Reading nanobody mutations against protease inhibitor Inh

The target is protease inhibitor Inh from Sphingomonadales.

Target sequence: MAGATSGQVSEAPDAVPSVESSWFEGRWTFADENCDLPSNWTLIGGGNFVSEDLTGTWQWDGEKLVLNLVDLALDEETGEAGGRFQMEGPVMVVGSDQITLFVEPDIYILNRCPS

Starting nanobody, with each chain numbered sequentially: EVQLVESGGGLVQPGRSLTLSCAASGFVNRLSAMGWYRQAPGKQRELVAAIRLTTRLYADSVKGRFTISRDNAKNSIYLQMNSLRPEDTALYYCALSRYSSSGYSESDYKYWGQGTQVTVSS

Here is the predicted structure of the unmutated complex.
Amino acid sequence: MAGATSGQVSEAPDAVPSVESSWFEGRWTFADENCDLPSNWTLIGGGNFVSEDLTGTWQWDGEKLVLNLVDLALDEETGEAGGRFQMEGPVMVVGSDQITLFVEPDIYILNRCPS
Amino acid sequence: EVQLVESGGGLVQPGRSLTLSCAASGFVNRLSAMGWYRQAPGKQRELVAAIRLTTRLYADSVKGRFTISRDNAKNSIYLQMNSLRPEDTALYYCALSRYSSSGYSESDYKYWGQGTQVTVSS
């Protein structure tokens, strides 16, 4: 089963994965979820990021995966869209179909979805 | 697997405050939606407040009195309940959805705590 993390950040890798940007393209889902759920991430060639309630860009700079995102949900305290935010961090690649993305204090374990 | 444990309920006089806490164990991140639901005797369970990323949602009956917050380092959410009224008496549940959703539907929340009782006696 996919590994669940209780919110403690695992040690980020010292070595960077040897992959091209295009290796990250495709659909990804969180570990222990399935690819039919609307939460999955689509990383599009050319740098666009899409999910149900997030949109933006992604970039692999050779060391870190960088997501610049917009939360499309409205914040009822302010009445405004949720706003822009960044997630970035090193990646551990496990085989051909799994990554661990380290964005302190969180980690995100993602599985590639079949095309 | 995720487990949710609520705490902080109790008996209080009207007009006073309580803070509820919910600690999550297992894989939870700030992209997960978490929320508070409540059920009073003889009533359907209803959303009280939810938090996703940076956005917060409230039932109309609690706006301006209750505040939801999240502490990612402790894998926890909180509900600050001010100006409590007898109609706030209920069993309060913490709930979590791993996938992001734009809806307030109770069915989107797959993980539930056992609840903590809040009683506001007049």

Every structure here is computed, and every binding outcome is inferred from those structures rather than measured.

Problem: Does T55A/Y104N compromise recognition of the target?

Solution: No, predicted recognition improves, and this candidate becomes the running best. In binder CDR2, Thr55 lies against target Ala73, Leu74 and Asp75, while the smaller alanine reaches only Ala73. In CDR3, Asn104 grazes target Asp53, where tyrosine had no stable partner, and Ser100 gains a hydrogen bond to target Trp41. Neither mutation can be credited alone.

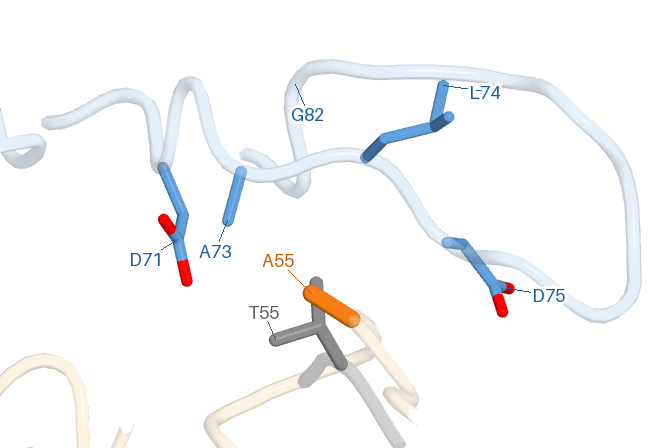
T55A, with the old side chain gray, the new one orange, and target residues including Ala73, Leu74 and Asp75 blue. Each close-up shows one of several predicted models, with close polar atoms joined by dashes; the text goes by what most predictions agree on, which may be fewer bonds.

Problem: How does N29S/A55T compare with the running best?

Solution: It is predicted to match the running best and is not kept. In CDR1, serine loosens the contact Asn29 made with target Tyr108. Thr55 regains target Leu74 and Asp75 and hydrogen-bonds to Asp71. The effects may cancel, or both may be small.

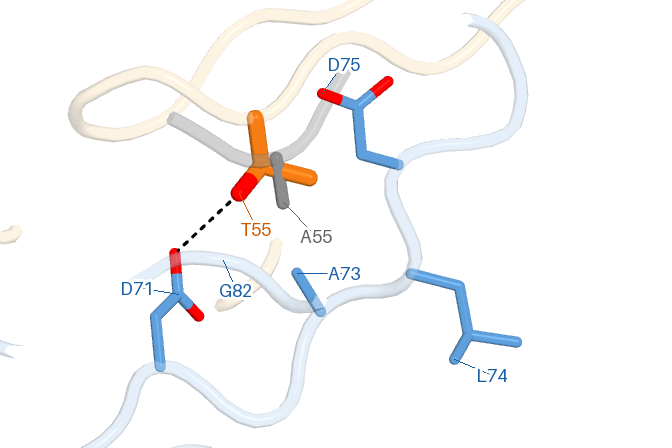
A55T beside target Asp71, Ala73, Leu74 and Asp75.

Problem: Does R56Y/S101T weaken or strengthen association with the target?

Solution: It weakens the modelled association. In CDR2, Arg56 had formed a salt bridge to target Asp75, bonded backbone to backbone with Glu76 and rested on Glu77. Ser101 in CDR3 only skimmed the target. The candidate cannot be placed reliably, but losing a positive charge beside this acidic loop is a plausible cost.

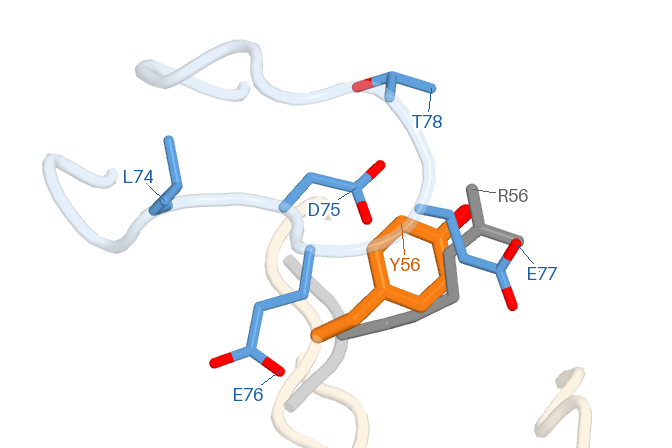
R56Y laid onto the earlier pose, near target Asp75, Glu76 and Glu77.

Problem: After R52H/A55I, does the nanobody bind more or less avidly?

Solution: Far less avidly, the prediction suggests. These CDR2 mutations replace Arg52, which paired with target Asp71, and add branched bulk where Ala55 met target Ala73. With no trustworthy pose, either could be responsible.

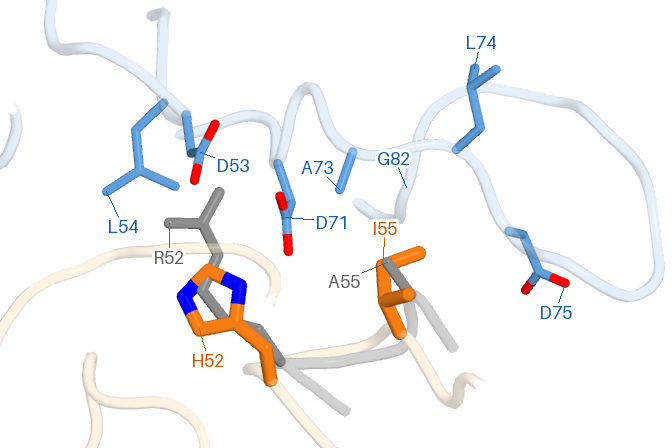
R52H/A55I near target Asp53, Asp71 and Ala73.

Problem: Does A55Y/R98K compromise recognition of the target?

Solution: Yes, predicted recognition suffers. Binder Tyr55 extends beyond target Ala73 to Leu74 and Asp75, while CDR3 position 98 moves from target Glu33 to Asp32. Backbone hydrogen bonds to target Glu76 and Glu33 disappear elsewhere, perhaps outweighing the added packing.

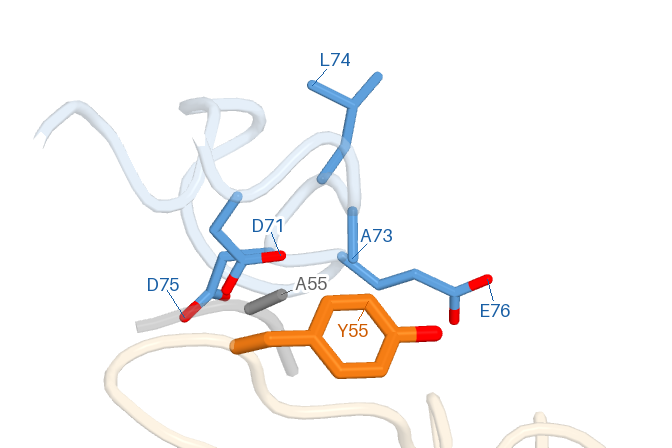
A55Y beside target Ala73, Leu74 and Asp75.

Problem: How does R56L fare against the running best?

Solution: It is expected to underperform by a wide margin. Hydrophobic leucine cannot reproduce arginine's salt bridge to target Asp75, and no dependable pose emerges. This single mutation shows that binder Arg56 matters in its own right.

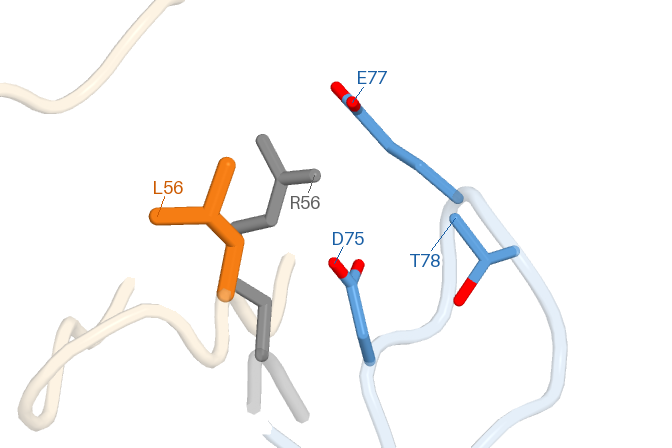
R56L near target Asp75, Glu77 and Thr78.

Problem: Does R56Y/Y58N weaken or strengthen the association?

Solution: It weakens the computed association. Binder Arg56 and Tyr58 had held the target loop from Asp75 to Glu77. Neither replacement keeps a lasting contact, and the nanobody sits differently, suggesting that this part of CDR2 anchors it.

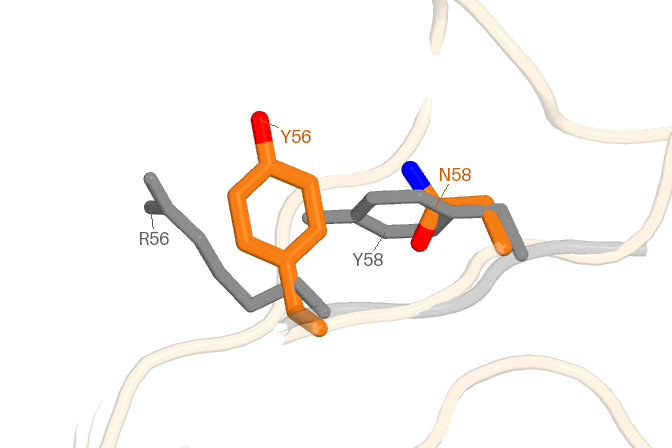
R56Y/Y58N with the old binder laid onto the new pose and no target residue close enough to draw.

Problem: After N104R, does the nanobody bind more or less avidly?

Solution: More avidly in the model, and the mutation is carried forward. Binder Asn104 brushed target Asp53, whereas arginine finds no consistent partner. Elsewhere, binder Arg56 gains a backbone hydrogen bond to target Asp75, and binder Lys110 loses its salt bridge to target Asp32. Extra positive charge may suit this acidic surface, but direct contacts do not explain the gain.

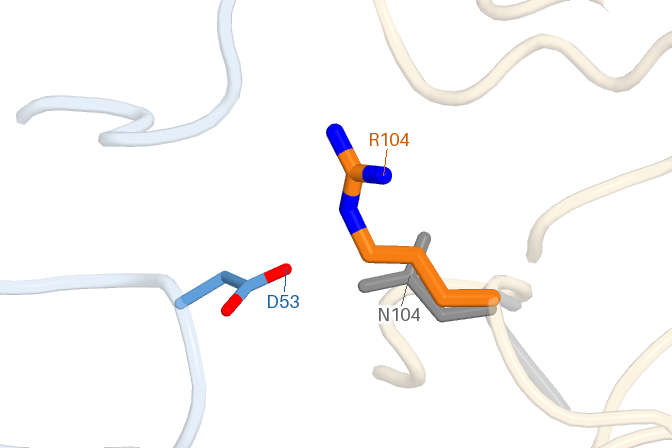
N104R near target Asp53.

Problem: Does R52H/Y99V compromise recognition of the target?

Solution: Yes, modelled recognition is compromised. Histidine, shorter and mostly neutral, loses Arg52's contacts with target Leu54 and Asp71. The pose shifts, and CDR3 position 99 leaves target Phe30 and Glu33 for Leu54, Asp71 and Phe85. These new contacts apparently fail to compensate.

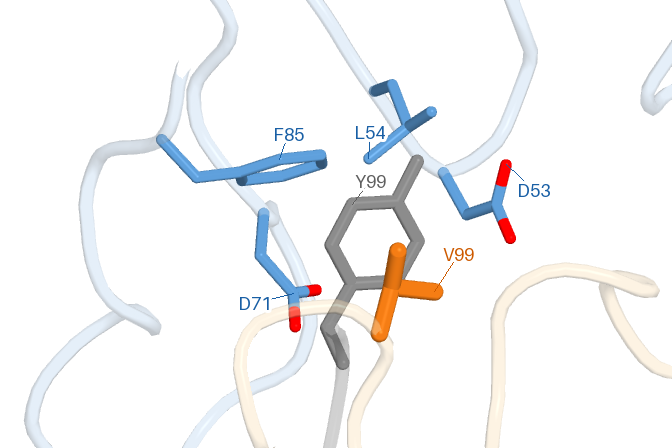
Y99V with the old binder laid onto the new pose, near target Leu54, Asp71 and Phe85.

Problem: How does R56H/R98W compare with the running best?

Solution: It is predicted to fall short. Binder His56 keeps the backbone bonds but trades the salt bridge to target Asp75 for a hydrogen bond. Binder Trp98 retains target Glu33 and adds Leu37. Removing two positive charges near acidic loops may cost more than the packing returns.

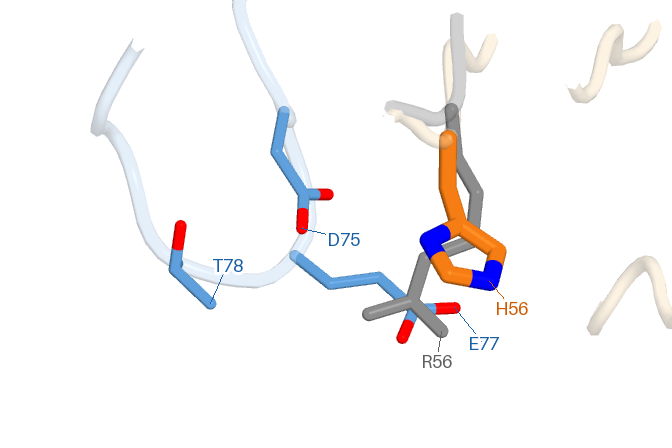
R56H beside target Asp75, Glu77 and Thr78.

Problem: Does R56S weaken or strengthen the association?

Solution: It weakens the predicted association. Serine only skims the acidic loop, losing arginine's salt bridge and backbone bonds, and binder Tyr58 loses its backbone bond to target Glu76. Arginine's reach and charge probably help seat the neighboring backbone.

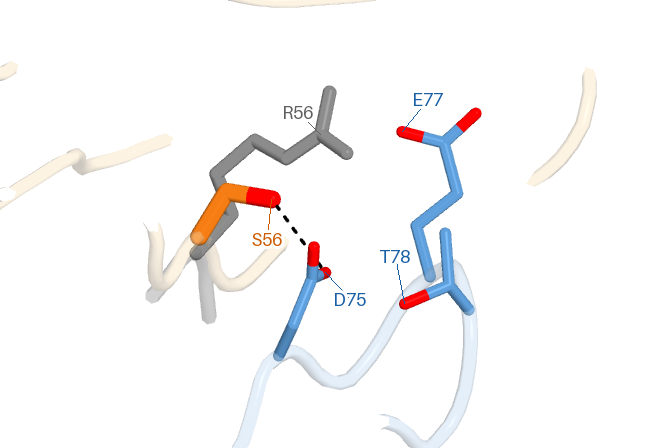
R56S near target Asp75, Glu77 and Thr78.

Problem: After Y58F/S100L, does the nanobody bind more or less avidly?

Solution: More avidly by prediction, making this the running best. Binder Phe58 gives up tyrosine's hydrogen bond to target Glu77 but rests against that residue and keeps the backbone bond to Glu76. In CDR3, Ser100 had touched target Phe30; leucine instead meets target Asp53 and Leu54, and binder Ser101 gains a backbone hydrogen bond to that aspartate. Hydrophobic contact between the leucines may help, though neither mutation is tested alone.

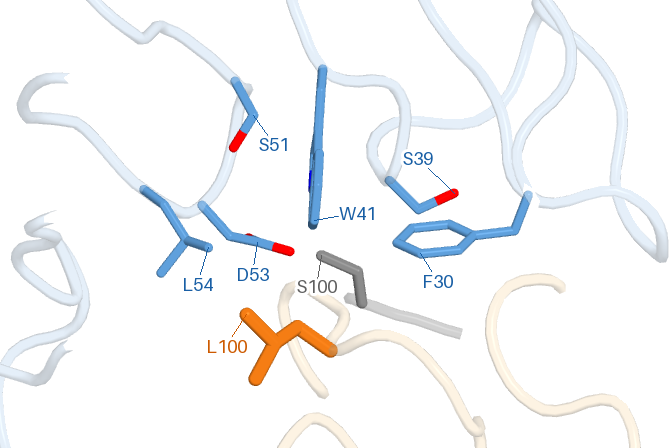
S100L among target Phe30, Trp41, Asp53 and Leu54.

Problem: Does T54A/L57N compromise recognition of the target?

Solution: Yes, computed recognition declines. In CDR2, Ala54 still grazes target Asp75 but loses threonine's faint touch on Gly83. Asn57 lies against target Glu76, as leucine did. These small contact changes leave the decline unexplained.

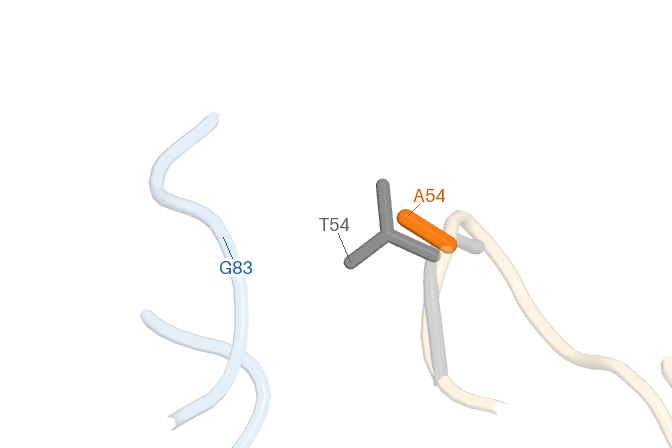
T54A near target Gly83.

Problem: How does N29S/T54K fare against the running best?

Solution: It is expected to do far worse. Where binder Asn29 packed against target Asp106 and Tyr108, serine hydrogen-bonds to both, while binder Lys54, like threonine, hardly reaches target Asp75. Elsewhere, binder Leu31 loses target Tyr108, and binder Arg52 loses its salt bridge to target Asp53. Since N29S appeared in a neutral pair earlier, lysine is the likelier cause, though unproven.

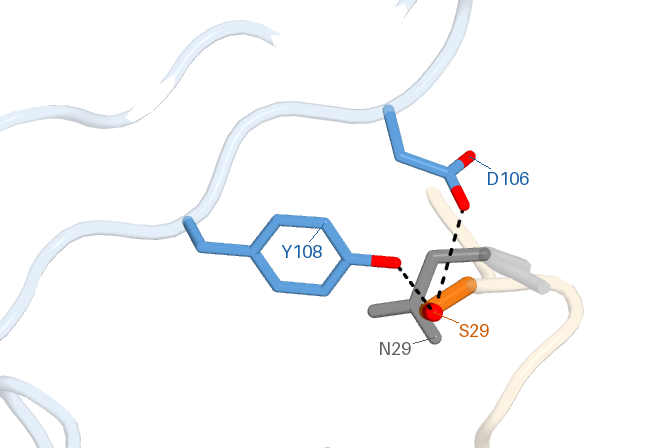
N29S beside target Asp106 and Tyr108.

Problem: Does R52Y weaken or strengthen the association?

Solution: It greatly weakens the modelled association. Binder Arg52 had bridged target Asp53 and Asp71, whereas uncharged tyrosine merely brushes Asp71. Binder Leu100 and Ser101 also lose target Asp53, so arginine may both balance the aspartates and help seat CDR3.

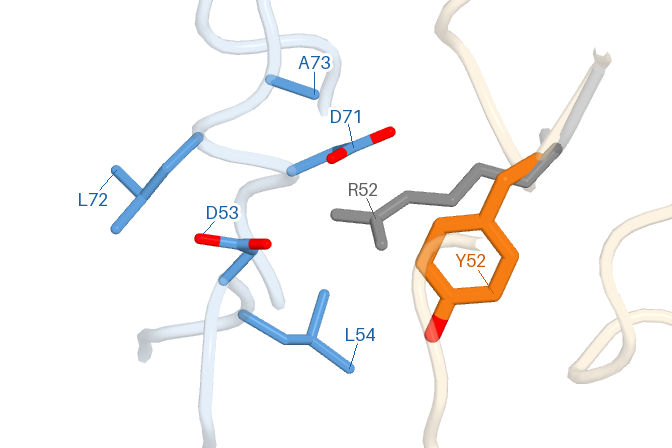
R52Y near target Asp53, Leu54 and Asp71.

Problem: After V28I/L100Y, does the nanobody bind more or less avidly?

Solution: Much less avidly, according to the prediction. CDR1 position 28 scarcely meets target Asp106 with either side chain. Binder Tyr100 keeps target Leu54 but loses Asp53, as does the backbone bond from binder Ser101. The ring may fit less well than leucine, although the pair prevents firm attribution.

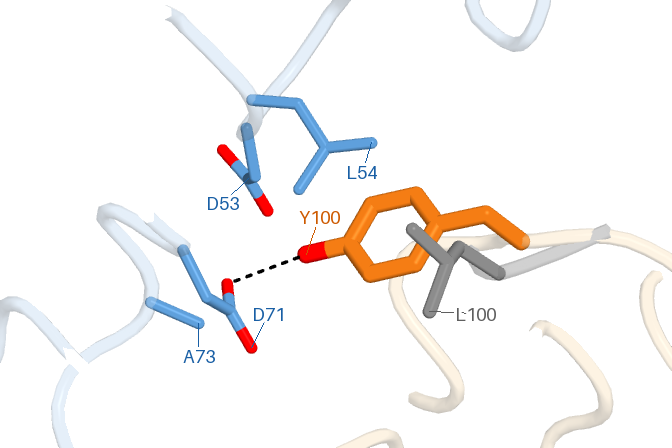
L100Y near target Asp53, Leu54, Asp71 and Ala73.

The best candidate overall carries T55A/Y58F/S100L/Y104R relative to the start. It is predicted to bind far better than the start, with moderate confidence in the modelled interface.

Final sequence: EVQLVESGGGLVQPGRSLTLSCAASGFVNRLSAMGWYRQAPGKQRELVAAIRLTARLFADSVKGRFTISRDNAKNSIYLQMNSLRPEDTALYYCALSRYLSSGRSESDYKYWGQGTQVTVSS

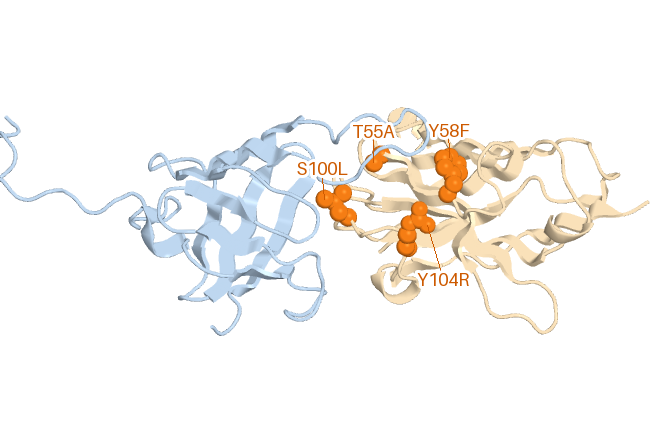
The final complex, with the target pale blue, the binder pale orange and side chains that differ from the start as orange spheres.

The predictions favor long, positively charged side chains facing this target's acidic loops. The firmest evidence is for binder Arg52, between target Asp53 and Asp71, and binder Arg56, at target Asp75: every candidate replacing either ranks lower. In the final model, binder Arg98 also pairs with target Asp32, and binder Lys63 and Arg104 with target Glu76.

Around these charges, with less certainty, the predictions favor binder Phe58 against target Glu77, binder Leu57 against target Glu76, binder Leu100 against target Asp53 and Leu54, and a small residue at binder position 55 beside target Ala73. Binder Leu31 and Leu53, never varied, supply hydrophobic contact with target Phe85. The predictions disfavor giving up the arginines and, on the evidence of paired mutations, lysine at binder position 54, bulk at 55 and tyrosine at 100. Added local contacts appear to be a poor trade when established salt bridges or backbone hydrogen bonds are lost.